Student: How can one binder suit both acidic loops and a neighbouring hydrophobic patch? That is the problem at this site on an ester cyclase from Halobacteria.

The target is: MATEFEVTNKEVTQRIWDLIEDNDLDGLDEVLAEDVALRLPGQPEIRGIDGYKEYIRTYREAFPDTEIEVHDMFSDDDVVVTHFTWRATHEGEIEGIEATGNVVESPGMTLNRFENGKAVEDFNYWDNLDFFQQLGVMEPPTD

The starting nanobody is: EVQLVESGGGVVQPGGSLRLSCVASRIEYILKVVAWYRQTPGNQRDWLATILLSGIQFYADSVKGRFTVSRDNAKNTVYLQMNSLRPEDTALYYCRDLREDYWGQGTLVTVSS

The predicted pose of the binder on its target:
């Protein structure tokens, strides 16, 4: 009984990743709670599905060729953890940084917590320094 | 035409704290990617910290754990909180807008016993 719900949560999690990769923001209504909490490394929490969609929209506009490779996905109780790699080309402004044309490849981990078949938390871990160094921004002038 | 303006420098004892501020000379210019540097006489400017528009922060090893960069976007202001100051932190401190490469004139910090 509980195992079947955990498998279902993994399927919903994979759907979230597919929707992000397809840039299908309307589809997120089916898989995210209205009050979903989006937690990102080094940034204030974003609360609510509208804020979640705005974050995705902003990144997909800056990185229109985004590809997400899911390597591993584990579930226990109401939690699913995903290990993924995000790949894209920097073609629009993000974080105040104008397009560089650089290709980035960033591994990450996401924990999703579920209530009633929808994600209520989306808690992310990745290396911001590595990501922004690949964009060509974080090499400070030392000479 | 746009310049950045640093403030908050001064004289403090070792172990003390200071908070520096960085603003743009023109009210319409929005700070986006801002970095802090310092310079001692006869040396190049050393990078200290960078802050991105959303508040993502990066630090040089020499100041990690002692300095904190922050921003208040409603006030269009970037800060550098400097704690546990040492005589070696004595320098002229600059902020820089990395997008347009605008600099300030610097604010002097002197740490002396």
């Amino acid at each position: 009984m509980a195992t079947e719900f955990e498998v279902t949560n993994k399927e919903v999690t994979q759907r979230i990743w597919d929707l992000i990769e397809d840039n299908d923001l309307d589809g997120l209504d089916e898989v995210l709670a209205e009050d979903v909490a989006l937690r990102l490394p080094g940034q204030p929490e974003i609360r609510g599905i509208d804020g979640y969609k705005e974050y995705i929209r902003t990144y997909r506009e800056a990185f229109p060729d985004t590809e997400i490779e899911v390597h591993d996905m584990f579930s226990d109780d109401d939690v699913v953890v995903t290990h993924f790699t995000w790949r894209a080309t920097h073609e629009g402004e993000i974080e105040g940084i104008e397009a560089t044309g650089n290709v980035v490849e960033s591994p990450g981990m996401t924990l999703n917590r579920f209530e009633n078949g929808k994600a209520v938390e989306d808690f992310n871990y990745w290396d911001n320094l590595d990501f922004f160094q690949q964009l060509g921004v974080m090499e400070p002038p030392t000479d | 035409e746009v310049q950045l303006v640093e403030s908050g420098g001064g004289v403090v004892q070792p172990g003390g704290s200071l908070r520096l501020s960085c603003v743009a000379s023109r009210i319409e210019y929005i700070l986006k990617v801002v970095a802090w540097y310092r310079q001692t006489p006869g040396n190049q400017r050393d990078w200290l910290a960078t802050i991105l528009l959303s508040g993502i922060q990066f630090y040089a090893d020499s100041v990690k754990g002692r300095f904190t960069v922050s921003r208040d976007n409603a006030k269009n202001t970037v800060y550098l909180q400097m704690n546990s100051l040492r005589p070696e932190d004595t320098a002229l401190y600059y902020c820089r807008d990395l997008r347009e490469d605008y600099w300030g004139q610097g604010t002097l910090v002197t740490v002396s016993s």

Tutor: Carboxylates need water or polar partners, while hydrophobic side chains favour burial. Every structure and change in binding here is computed, not measured. Each round is compared with the baseline, the best design so far.

Student: Does Leu53Gln make the nanobody a worse binder?

Tutor: No, predicted binding is about the same, so the baseline stays. Gln53 keeps leucine's backbone pairing with target Glu95 and adds a hydrogen bond to the target's Gly96 backbone. Losses elsewhere, including binder Lys32's salt bridge to target Glu93, may offset that.

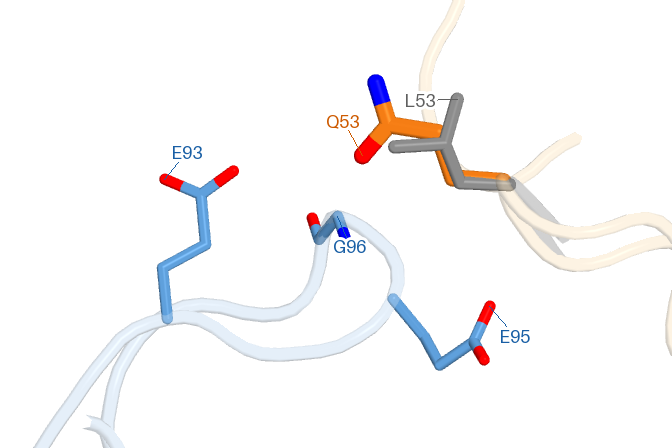
Leu53Gln, with the old side chain gray, the new one orange, and target Glu93, Glu95 and Gly96 blue. In every panel, a dashed line is a polar contact in that particular model; the text follows the consensus of the predictions, so the two can differ.

Student: Is Lys32Ala with Arg96Pro an upgrade?

Tutor: No, a predicted downgrade. Alanine cannot form the salt bridge to target Glu93, and proline loses arginine's faint contact with target Pro141. Binder Leu53 also loses its backbone pairing with target Glu95. Neither replacement can be blamed alone.

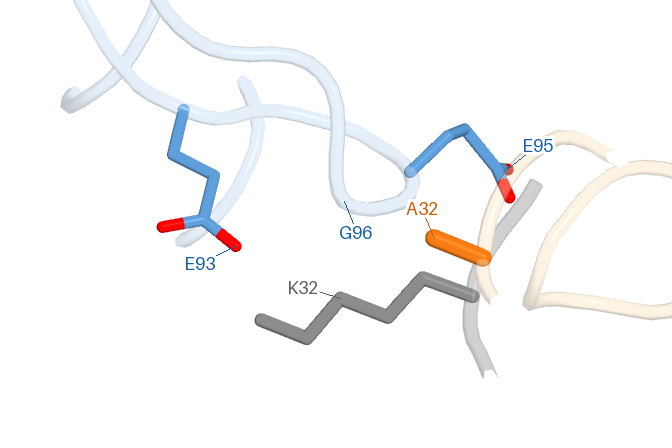
Lys32Ala beside target Glu93, Glu95 and Gly96.

Student: Is binding diminished with Ser54Ala and Arg96Lys?

Tutor: Yes, diminished in the prediction. Binder Ser54 hydrogen-bonds to target Gln43 and Glu95, whereas alanine retains only the backbone bond to Glu95. The missing hydroxyl is a plausible cause, but Arg96Lys comes with it and has no stable target contact.

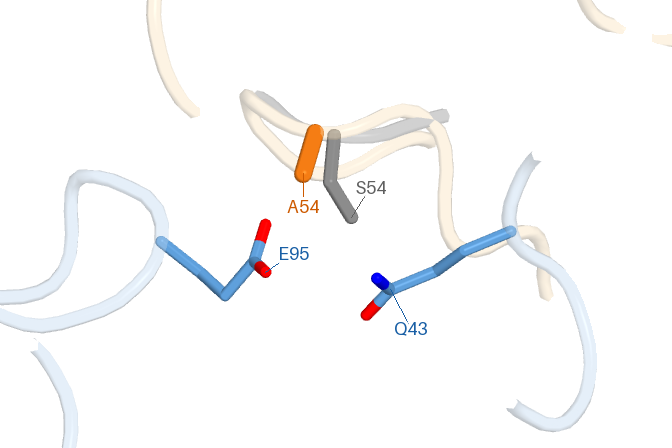
Ser54Ala beside target Gln43 and Glu95.

Student: Would you keep Ser54Leu or drop it?

Tutor: Drop it; predicted binding suffers. Leucine rests against target Glu95 but forfeits serine's side-chain hydrogen bonds. Covering a carboxylate with hydrocarbon seems a poor substitute for bonding to it.

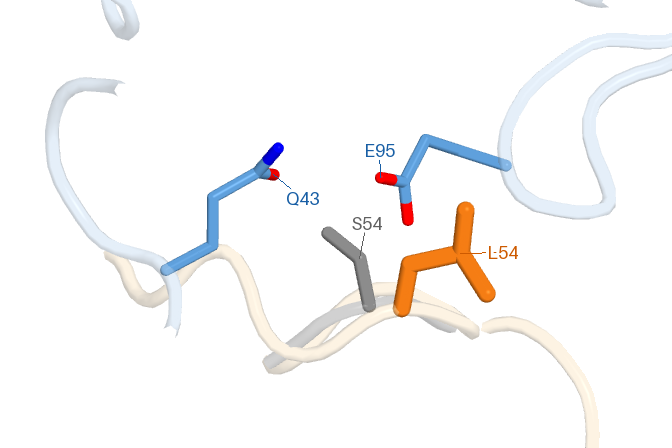
Ser54Leu beside target Gln43 and Glu95.

Student: How would you characterise Phe58Ile?

Tutor: Favourable: modelled binding improves, and this becomes the baseline. Isoleucine keeps the ring's contacts with target Asn128, Leu129 and Phe132 but gives up Met138. Binder Trp47 now reaches target Leu129 and Met138, so the smaller side chain may let its neighbours settle closer. The gain comes despite losing binder Lys32's salt bridge.

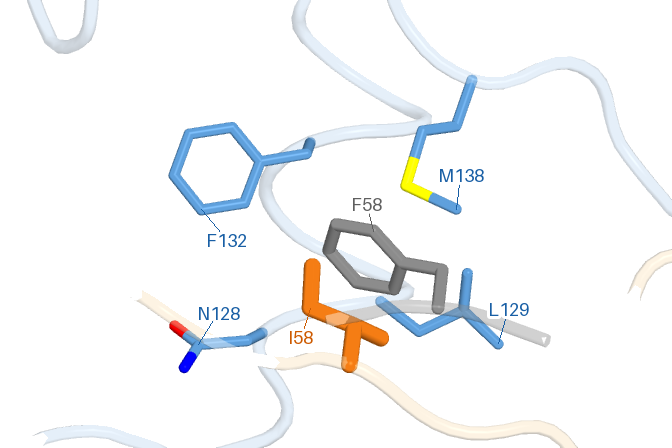
Phe58Ile beside target Asn128, Leu129, Phe132 and Met138.

Student: Is the binder worse after Ile56Phe?

Tutor: Yes, it is predicted to bind far worse. Binder Ile56 lies against target Gln43 and Glu95, but with phenylalanine no reliable binding arrangement emerges. The ring may be too bulky there.

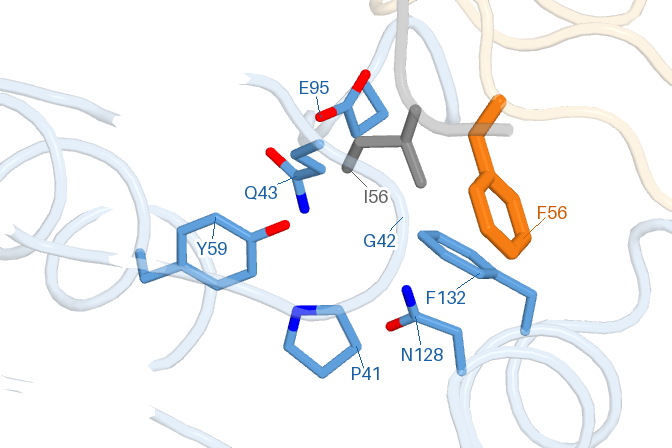
Ile56Phe among target residues including Gln43, Glu95, Asn128 and Phe132.

Student: Is Leu52Gly with Leu53Lys an upgrade?

Tutor: Yes, a predicted upgrade, and both are carried forward. Glycine surrenders most of leucine's contact with target Glu95 and Phe132, while binder Val33 and Thr50 now meet that ring. Lys53 keeps contact with target Glu95 and Gly96 and regains backbone pairing with Glu95. Less bulk may allow a closer fit, and positive charge may suit the acidic loop, but their contributions cannot be separated.

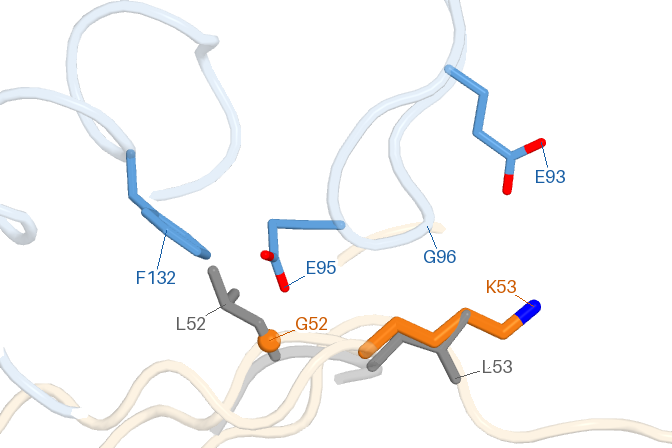
Leu52Gly and Leu53Lys beside target Glu93, Glu95, Gly96 and Phe132.

Student: Do Thr50Val and Gly55Leu diminish binding?

Tutor: Yes, computed binding is diminished. Valine touches target Phe132 and Met138 as threonine does, and leucine reaches target Pro44. However, binder Lys53 loses its backbone pairing with target Glu95, perhaps because one or both replacements shift the loop.

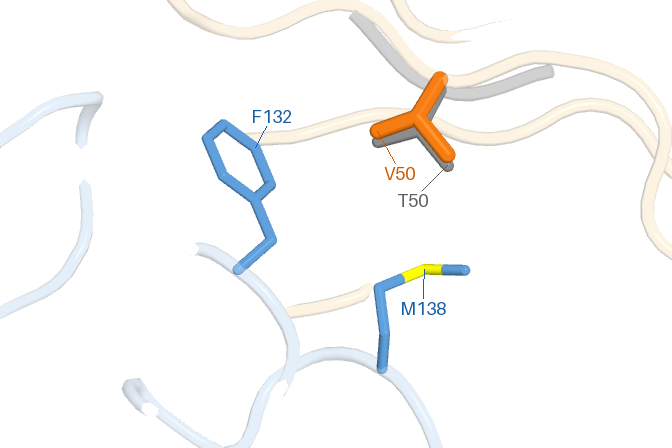
Thr50Val beside target Phe132 and Met138.

Student: Keep Leu98Pro or drop it?

Tutor: Either way; predicted binding hardly shifts, and the baseline retains leucine. Proline holds the contact with target Val137 and loses Met138, suggesting that the latter contact contributes little from this position.

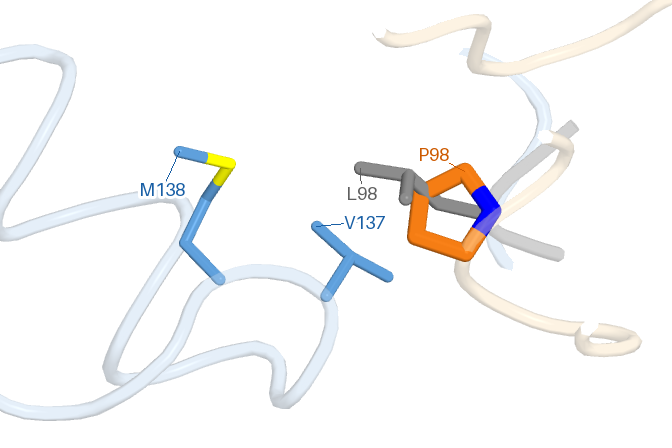
Leu98Pro beside target Val137 and Met138.

Student: What is the effect of Val33Pro with Leu98Thr?

Tutor: Strongly unfavourable: predicted binding falls sharply, with no dependable placement on the target. In the baseline, Val33 covers target Ile97 and Phe132, and Leu98 covers target Val137 and Met138. Proline could distort the backbone and threonine offers less hydrophobic surface; either could be responsible.

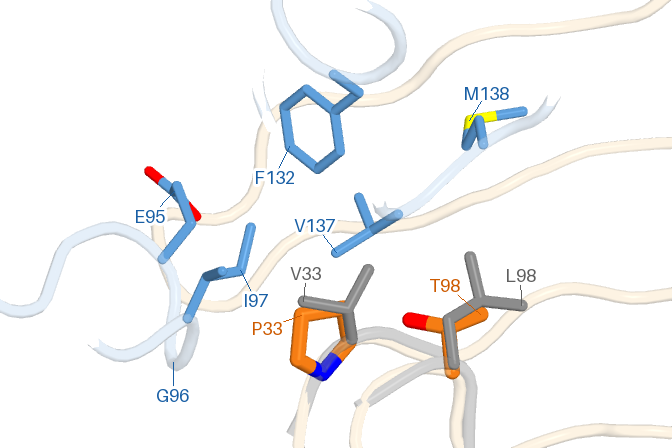
Val33Pro and Leu98Thr overlaid on the baseline pose, near target Ile97, Phe132, Val137 and Met138.

Student: Does Gly52Glu make a worse binder?

Tutor: Yes, far worse by prediction, and the complex becomes uncertain. Glycine only grazes target Glu95 and Phe132. Glutamate would bring back bulk and put negative charge beside a carboxylate, which probably repels it.

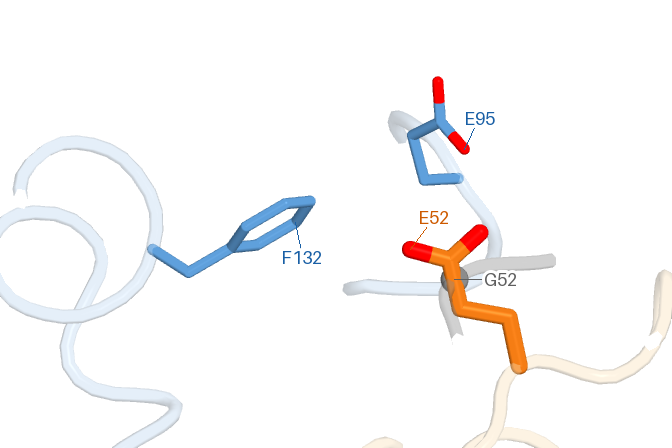
Gly52Glu beside target Glu95 and Phe132.

Student: Is Ser54Asn an upgrade?

Tutor: No, a large predicted downgrade, leaving no trustworthy contacts to inspect. Serine bonds to target Glu95 through both backbone and hydroxyl. Asparagine is also polar but longer, so the position seems to demand serine's particular geometry.

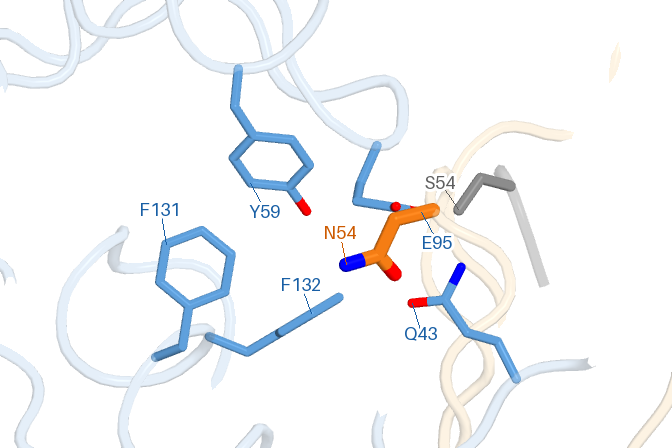
Ser54Asn overlaid on the baseline pose, near target Gln43, Tyr59, Glu95, Phe131 and Phe132.

Student: Is binding diminished by Gly55Phe?

Tutor: No, it is undiminished in the model, though no better, so glycine stays. Like glycine, the ring only brushes the target. Binder Lys32 gains a salt bridge to target Glu98, perhaps balancing the loss of binder Ser54's side-chain bond to target Glu95 and binder Leu98's contact with target Val137.

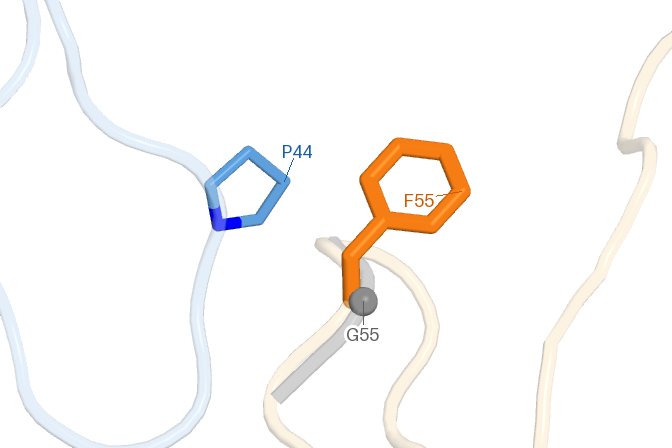
Gly55Phe beside target Pro44.

Student: Would you keep Arg99Lys?

Tutor: Either way; expected binding is about level, and the baseline stands. Arginine lies against target Ile97, whereas lysine forms a salt bridge with target Glu98. Meanwhile binder Lys53 loses its backbone pairing with target Glu95, which may cancel the benefit.

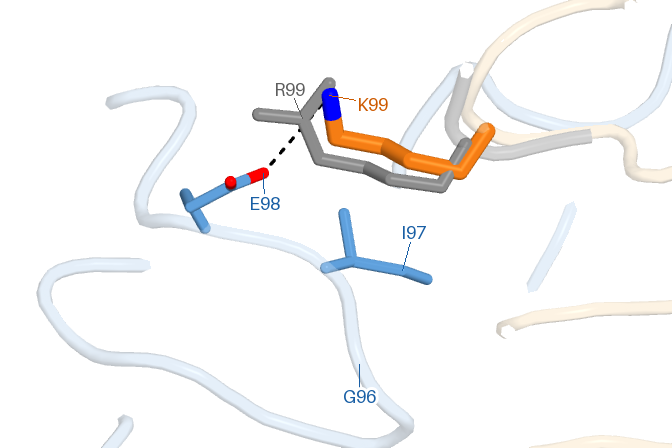
Arg99Lys beside target Gly96, Ile97 and Glu98.

Student: How would you characterise Thr50Ser?

Tutor: Very unfavourable: predicted binding suffers greatly, and no convincing complex forms. Threonine sits against target Phe132 and Met138. Serine keeps the hydroxyl but lacks the methyl group, which probably fills space against this hydrophobic pair.

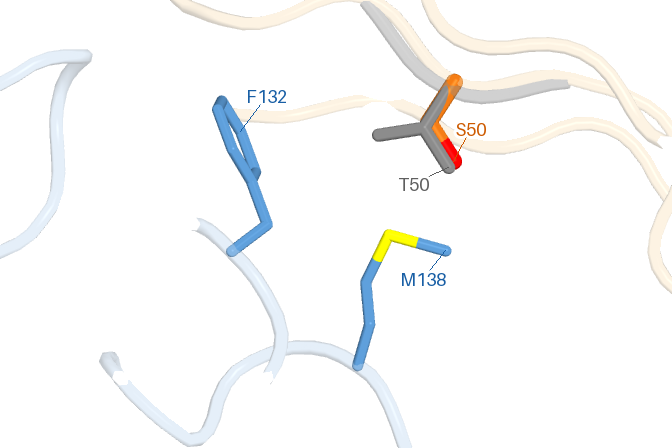
Thr50Ser overlaid on the baseline pose, near target Phe132 and Met138.

Student: Is the binder worse after Arg99Gln?

Tutor: No, it is predicted to bind better and becomes the baseline. Glutamine trades arginine's contact with target Ile97 for packing against target Glu98 and a hydrogen bond to its backbone. Since lysine's salt bridge brings no net gain, fit seems to matter more than charge here.

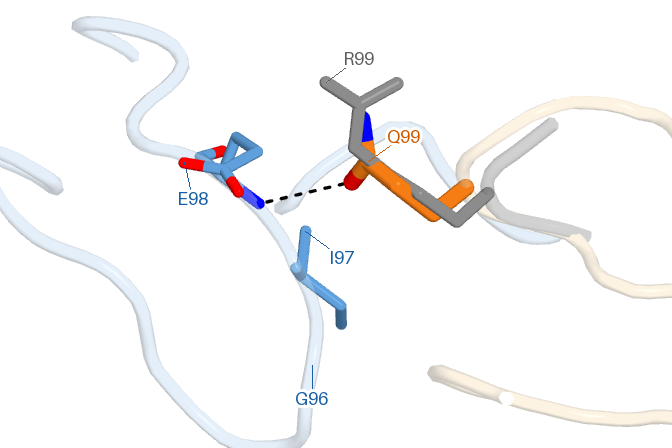
Arg99Gln beside target Gly96, Ile97 and Glu98.

Student: Which design is best overall?

Tutor: The one carrying Leu52Gly, Leu53Lys, Phe58Ile and Arg99Gln. It is predicted to bind far better than the start, with a confidently modelled interface.

Its sequence is: EVQLVESGGGVVQPGGSLRLSCVASRIEYILKVVAWYRQTPGNQRDWLATIGKSGIQIYADSVKGRFTVSRDNAKNTVYLQMNSLRPEDTALYYCRDLQEDYWGQGTLVTVSS

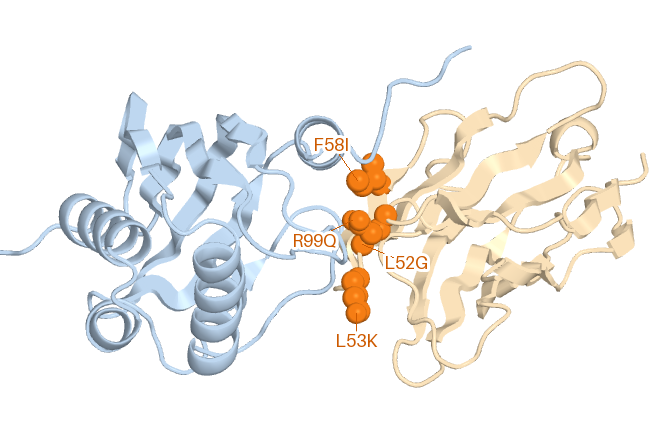
The final complex, with the target pale blue, the binder pale orange, and side chains that differ from the start as orange spheres.

Student: What does this target want from a binder?

Tutor: Along the acidic loop, the predictions favour well-placed hydrogen bonds: the backbone of binder Lys53 and the small hydroxyl side chain of Ser54 engage target Glu95, while neutral binder Gln99 bonds to the backbone of target Glu98. Glycine at binder position 52 is favoured together with lysine at 53. Adding a salt bridge does not guarantee a gain.

Over target Ile97, Leu129, Phe132 and Met138, they favour compact, branched side chains at binder Val33, Thr50, Ile56 and Ile58, supported by the ring of Trp47. Binder positions 55 and 98 tolerate some change. The predictions argue against phenylalanine at binder position 56 or 58, glutamate at 52, trimming Thr50 to serine, and enlarging Ser54.